The target was Ribonuclease VapC from Actinomycetes.

Target sequence: MIVIADTSGLLAAIDRDDKEHNAARTAIARASLLVISPMVLAELDYLVAKHFGEDTAMAVSDNLATRTRKRDYEIAEITADLLVEAKAVRSRYRSLELGLTDAANVVLAARYSTDAILTLDRRHFRTAQPIAGVHTAFRLLPDDLEA

Starting binder sequence: SVTAAIVERAYDRADRTTDPKLKRIYRVQADILEDKLFGGDPVAARADFERLAAAHPGDKAAQRARLDEIRRRYRGQRYVDQLVDALRHRYGLN

Here is the predicted structure of the unmutated complex.
Amino acid sequence: MIVIADTSGLLAAIDRDDKEHNAARTAIARASLLVISPMVLAELDYLVAKHFGEDTAMAVSDNLATRTRKRDYEIAEITADLLVEAKAVRSRYRSLELGLTDAANVVLAARYSTDAILTLDRRHFRTAQPIAGVHTAFRLLPDDLEA
Amino acid sequence: SVTAAIVERAYDRADRTTDPKLKRIYRVQADILEDKLFGGDPVAARADFERLAAAHPGDKAAQRARLDEIRRRYRGQRYVDQLVDALRHRYGLN
């Protein structure tokens, strides 16, 4: 399955002390492609540097480059059209106060034809719905990961 | 192998570190290196074993059984055999 990565899910897969650490890593390992937006990359870099230091953040970026070259990961393109679609998502779900990063992940899920999001943010992604026609709800990994 | 030894040296550094904050950082760095070199399955297997060992530090039988399960689960991944052997040595489970 193709999985759209959210910052909280990726951080859980890095942070050994997160109770969801093992489950987040399992979800990533089962993905045929992990799609990561540049906004998620920037958020992850900030949080990893804050919690584990600059050298660790640099190691994360190096690993992401390596896995992307192997085609395990993909760094998504963010275009002007995507920003317009993300604004529409933010307007539709105004009461959730989705940021650009979360709204972009909703749009990317539609563009990659997936309902799967790697995230611990249940409040946002249990409420927000896929905008592609065949999916009726997001599958939130690792919570919804089947054994 | 030379690359497996590099990973184990990174974990050895974490083990030798007494400052809890720095130890945690070094373990995360070692995980990232292992993932880069050998993929996510070994990192997940190591984390799984170490969580069990931390929860049951004196239960050598449970620890050996978990390493046997990890070896079976990842049968055919050569590095996982090396990982299991390293964990047996590190935890005194020979």
């Amino acid at each position: 399955m193709i999985v759209i990565a959210d910052t909280s899910g990726l951080l859980a897969a890095i942070d050994r002390d997160d109770k969801e650490h093992n489950a987040a890593r399992t979800a990533i390992a089962r993905a045929s492609l992990l799609v990561i937006s540049p906004m998620v990359l920037a958020e992850l870099d900030y949080l990893v540097a804050k919690h584990f230091g600059e050298d660790t953040a640099m190691a994360v970026s190096d690993n992401l480059a390596t896995r992307t070259r192997k085609r395990d990961y993909e760094i998504a393109e963010i275009t002007a059209d995507l920003l317009v679609e993300a604004k529409a998502v933010r307007s539709r779900y105004r009461s959730l106060e989705l940021g650009l990063t979360d709204a972009a992940n909703v749009v990317l899920a539609a563009r990659y034809s997936t309902d799967a999001i790697l995230t611990l943010d249940r409040r946002h992604f249990r409420t927000a719905q896929p905008i592609a026609g065949v999916h009726t709800a997001f599958r939130l990994l690792p919570d919804d990961l089947e054994a | 192998s030379v690359t497996a030894a590099i990973v184990e040296r990174a974990y050895d550094r974490a083990d030798r570190t007494t400052d809890p904050k720095l130890k945690r950082i070094y373990r995360v760095q070692a995980d990232i290196l292992e993932d880069k070199l050998f993929g996510g399955d070994p990192v997940a297997a190591r984390a799984d074993f170490e969580r069990l060992a931390a929860a049951h530090p004196g239960d050598k039988a449970a620890q050996r059984a978990r390493l046997d399960e990890i070896r079976r689960r990842y049968r055919g991944q050569r590095y996982v055999d090396q990982l299991v052997d390293a964990l047996r040595h590190r935890y005194g489970l020979n």

All structures and outcomes here were predicted by a model rather than measured, and real binding may differ.

Should the binder carry R78E, the prediction went, its affinity would fall below that of the starting design, which served as the reference. The binder's Arg78, in helix 5, had no consistent contact with the target, yet with glutamate there the complex could not be modelled reliably. Local contacts did not explain the loss, and the edit was dropped.

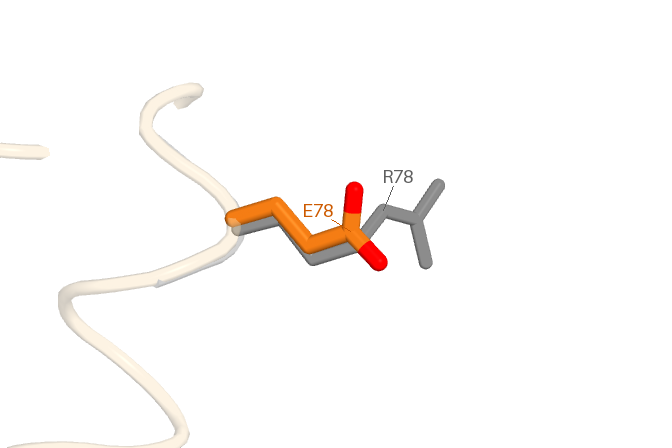
R78E is overlaid on the reference pose, with the old side chain gray and the new one orange; target residues, blue in close-ups, are too distant to appear. In every panel, a dashed line is a polar contact in that particular model; only those that persist from model to model count as bonds in the text.

With E50L, the binder was predicted to hold the target less firmly. Glu50, in binder helix 3, had formed a salt bridge with the target's Arg16, and the leucine mutant found no dependable placement. A hydrocarbon side chain cannot pair with arginine's positive charge, which probably accounted for the loss.

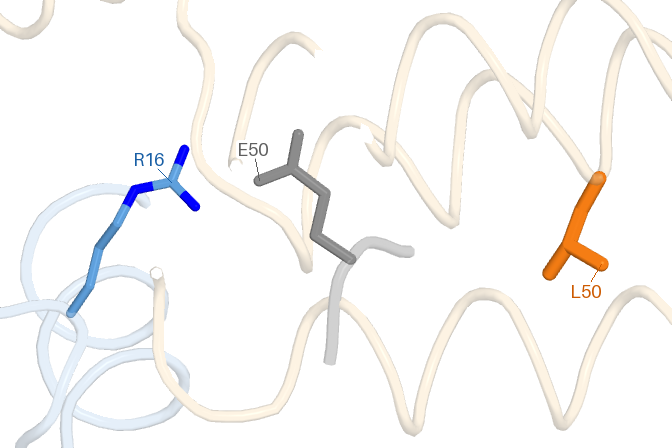
E50L is overlaid on the reference pose beside the target's Arg16.

Consider I32S, which hurt predicted binding. Ile32, in binder helix 2, had rested against the target's Ala59 and Val60, whereas the mutant's position on the target was uncertain. Serine is small and polar, so it presumably could not cover this nonpolar patch. The starting design remained the reference.

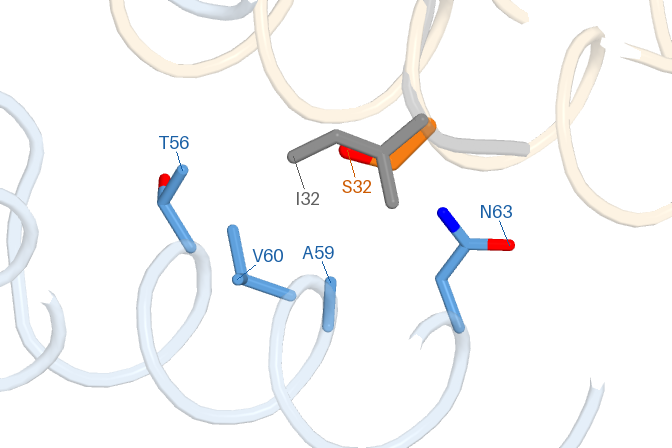
I32S is overlaid on the reference pose with the target's Thr56, Ala59, Val60 and Asn63.

Were the binder to carry K36A, its affinity was expected to rise. Lys36, in binder helix 2, had lain against the target's Asp62, Asn63 and Thr66, forming a salt bridge with Asp62. Alanine kept only the packing against Asn63, but its backbone hydrogen-bonded to the target's Lys70, and the backbone of binder Ile32 gained a hydrogen bond to Asn63. A shorter side chain may have let the helix settle better, outweighing the lost salt bridge. This mutant became the reference.

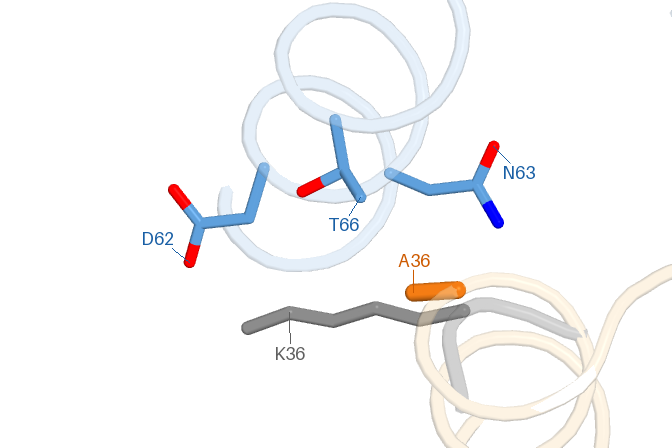
K36A is shown with the target's Asp62, Asn63 and Thr66.

With A47Q added, the modelled binder held the target far more firmly. Ala47, in binder helix 3, had only grazed the target's Asn22. Glutamine reached further, packing against the target's Arg16 and hydrogen-bonding to its His21, so length and a polar tip both seemed useful. Elsewhere, binder Arg24 gained packing against target Asp17, and binder Ala36 against target Thr66. The reference now carried K36A+A47Q.

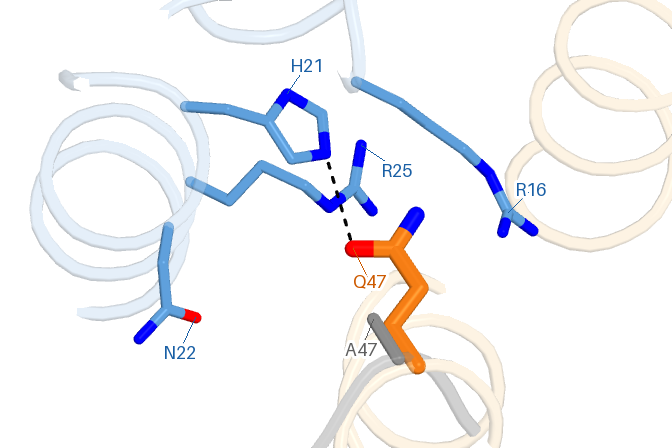
A47Q is shown with the target's Arg16, His21, Asn22 and Arg25.

Take D31N, which hurt predicted binding severely. Asp31, in binder helix 2, had made a salt bridge with the target's Arg16, and the mutant gave no trustworthy bound arrangement. Asparagine has nearly the shape of aspartate but is neutral, so the comparison suggested that the negative charge mattered. Asp31 stayed.

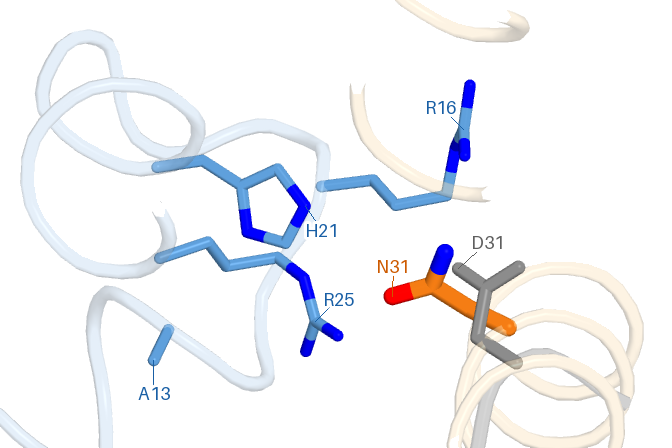
D31N is shown with the target's Ala13, Arg16, His21 and Arg25.

Should the binder carry Q47V, its computed affinity would fall. Valine still packed against the target's Arg16 and His21, but it could not reproduce glutamine's hydrogen bond to His21. Binder Arg51 gained a hydrogen bond to the backbone of target Arg16, evidently without making up the difference. Packing alone appeared to be a poor substitute for the amide, and Gln47 was kept.

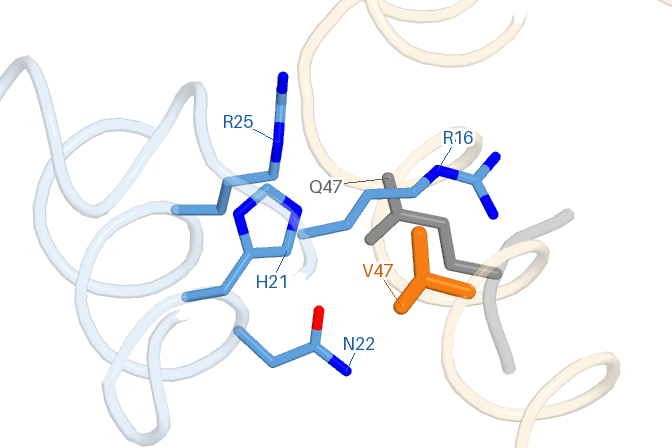
Q47V is shown with the target's Arg16, His21, Asn22 and Arg25.

With R51E, the binder's predicted hold loosened. Both arginine and glutamate at this helix 3 position merely brushed the target's Asn22, so direct contacts offered no explanation. Reversing the charge beside the binder's own Glu50 might have upset the local electrostatics, but that was only an inference. The edit was not kept.

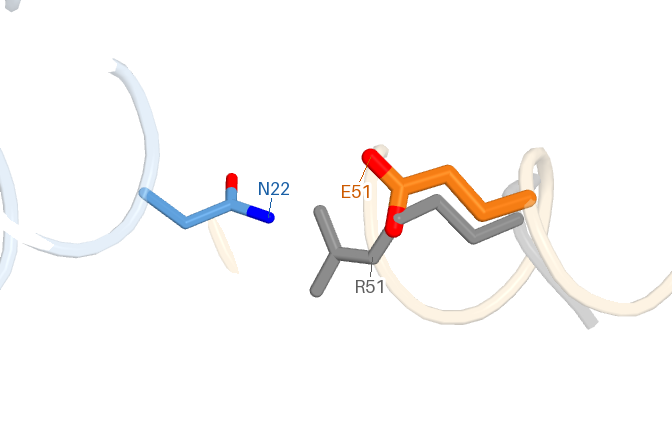
R51E is shown near the target's Asn22.

Turn to Q29S, which greatly weakened modelled binding. Gln29, in binder helix 2, had both hydrogen-bonded to and packed against the target's Thr56. Serine scarcely reached that residue, and binder Ala36 also lost its packing against target Thr66. Serine can form hydrogen bonds, but here it was probably too short to do so. The reference was unchanged.

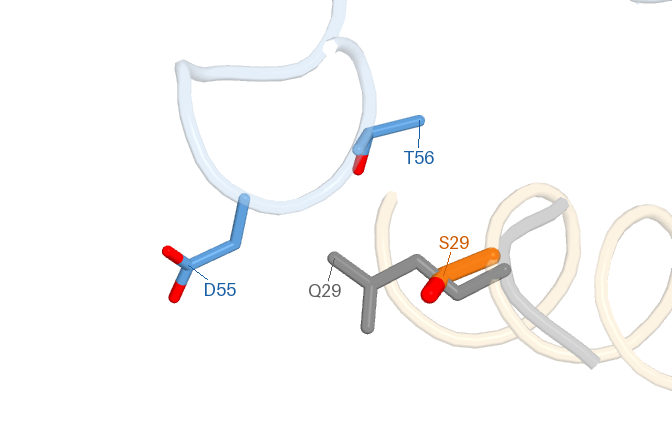
Q29S is shown with the target's Asp55 and Thr56.

Were the binder to carry R51K, its affinity was expected to hold roughly steady. Lysine, like arginine, made only glancing contact with the target's Asn22. Read alongside R51E, this suggested that charge mattered more than exact shape at this peripheral position. With no clear gain, Arg51 remained.

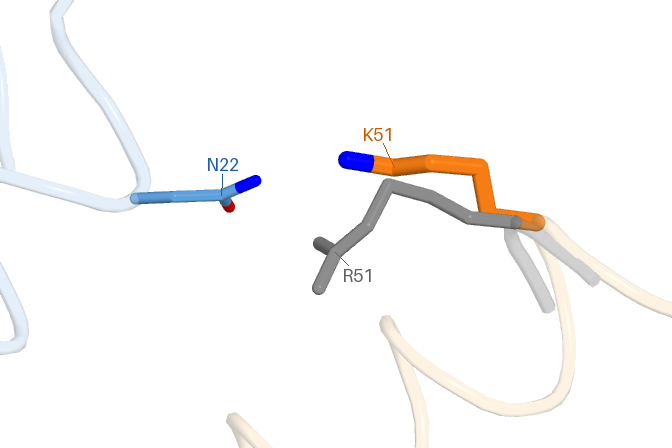
R51K is shown near the target's Asn22.

With A36T, the binder was predicted to grip the target more firmly. Threonine preserved alanine's packing against the target's Asn63 and Thr66 and added a hydrogen bond to Asn63. The backbone hydrogen bond to target Lys70 disappeared, as did binder Ile32's contacts with Asn63 and binder Arg24's packing against target Asp17. A compact side chain with a hydroxyl apparently suited this polar patch well enough to repay those losses. The reference now carried K36T+A47Q relative to the start.

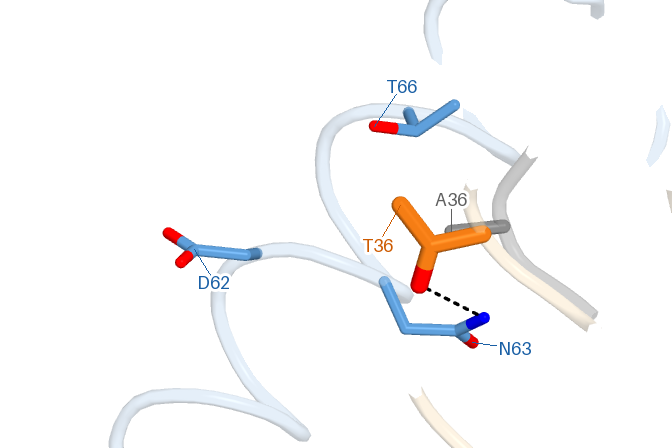
A36T is shown with the target's Asp62, Asn63 and Thr66.

Consider D35Y, which did great harm to predicted binding. Asp35, in binder helix 2, had formed salt bridges with the target's Arg25 and Arg67 and a hydrogen bond to its Asn63. The tyrosine mutant could not be placed on the target with confidence. Lost charge, the bulk of the ring, or both could have been responsible, and Asp35 was retained.

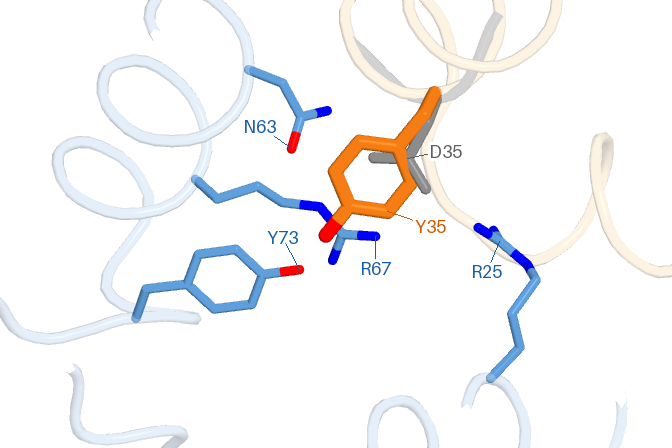
D35Y is overlaid on the reference pose with the target's Arg25, Asn63, Arg67 and Tyr73.

Should the binder carry D31Q, its modelled affinity would drop. Glutamine traded aspartate's salt bridge with target Arg16 for packing and a hydrogen bond there, along with hydrogen bonds to the target's His21 and the backbone of its Ala13 and Ile14. Binder Val28 also came to rest against Arg16, and binder Arg51 hydrogen-bonded to target Asn22. These contacts may have made the loss milder than with D31N, but neither neutral amide matched aspartate, which stayed. A busier interface was not necessarily a better one.

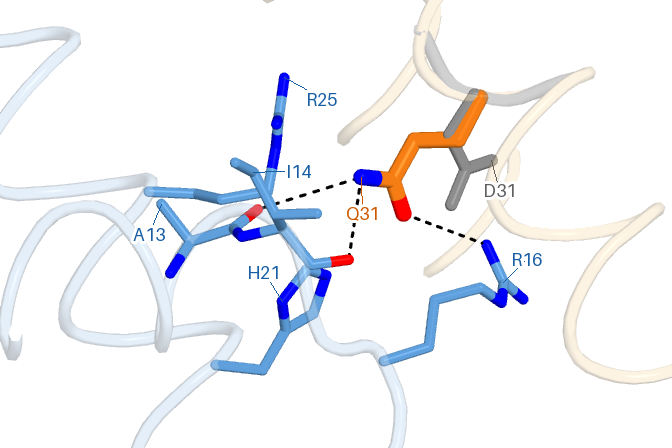
D31Q is shown with the target's Ala13, Ile14, Arg16, His21 and Arg25.

With Q29L, the binder was computed to hold the target far less firmly. Glutamine's hydrogen bond and packing with the target's Thr56 gave way to a complex of uncertain geometry. Leucine offered bulk without polarity, and serine had offered polarity without reach, so the position seemed to need both. Gln29 was kept.

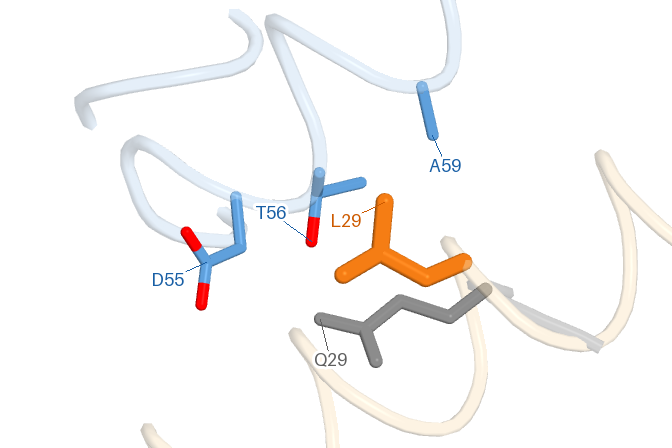
Q29L is overlaid on the reference pose with the target's Asp55, Thr56 and Ala59.

Take R24K, which left predicted binding about the same. In binder helix 2, lysine maintained arginine's salt bridges with the target's Asp15 and Asp17 and its packing against target Phe52, while also leaning on Asp17. Either long, positive side chain seemed to suit this acidic loop, and the reference kept Arg24.

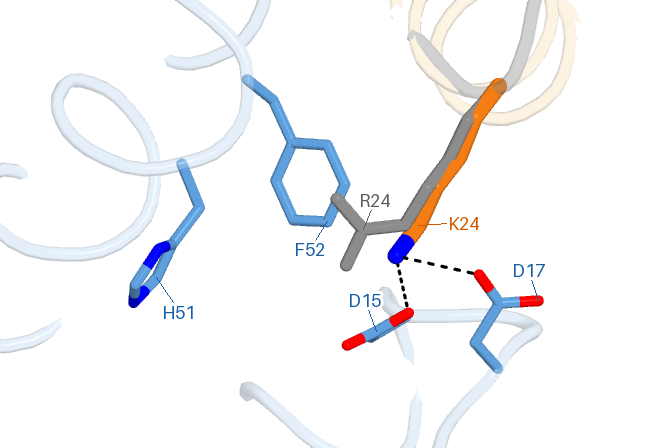
R24K is shown with the target's Asp15, Asp17, His51 and Phe52.

Were the binder to carry G39K, its affinity was expected to fall. Gly39, in a binder loop, had lightly touched the target's Arg67, whereas lysine made no lasting target contact. Binder Asp41 gained a salt bridge with target Arg25, so the contacts did not readily explain the loss. The loop may have needed glycine's backbone freedom, or a positive charge may have been unwelcome near the target's arginines. The edit was dropped.

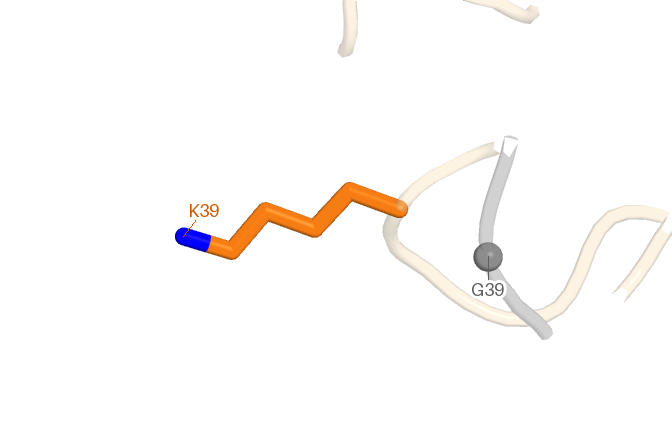
G39K is shown with no target residue near enough to be drawn.

The best design overall carried K36T+A47Q. It was predicted to bind far better than the starting design, and its interface was modelled with confidence.

Final binder sequence: SVTAAIVERAYDRADRTTDPKLKRIYRVQADILEDTLFGGDPVAARQDFERLAAAHPGDKAAQRARLDEIRRRYRGQRYVDQLVDALRHRYGLN

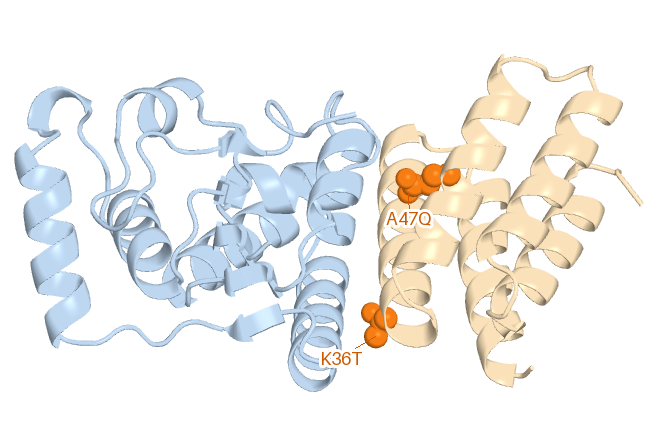
The whole final complex is shown with the target pale blue, the binder pale orange and the side chains that differ from the start as orange spheres.

The predictions favored a binder whose helices 2 and 3 met the target's charges with opposite ones. That meant acidic side chains at binder positions 31 and 50 for target Arg16, and at position 35 for target Arg25 and Arg67. Binder position 24 accepted either arginine or lysine opposite target Asp15 and Asp17. A sizeable nonpolar side chain was favored at binder position 32, against target Ala59 and Val60. Binder Ile25 and Val28 lay against target Phe52, and binder Val43 against target Arg25, although these positions were never varied.

At the polar sites, the predictions favored hydrogen-bonding side chains of suitable length: glutamine at binder position 29 for target Thr56, glutamine at 47 for target Arg16 and His21, and compact threonine at 36 for target Asn63 and Thr66. They argued against neutralizing the binder's interface acids, even with similar amides, putting serine at 32, making either glutamine short or nonpolar, and leaving a long lysine at 36. Even where the binder made little or no contact, they favored keeping glycine at 39 and avoiding charge reversal at 51 and 78.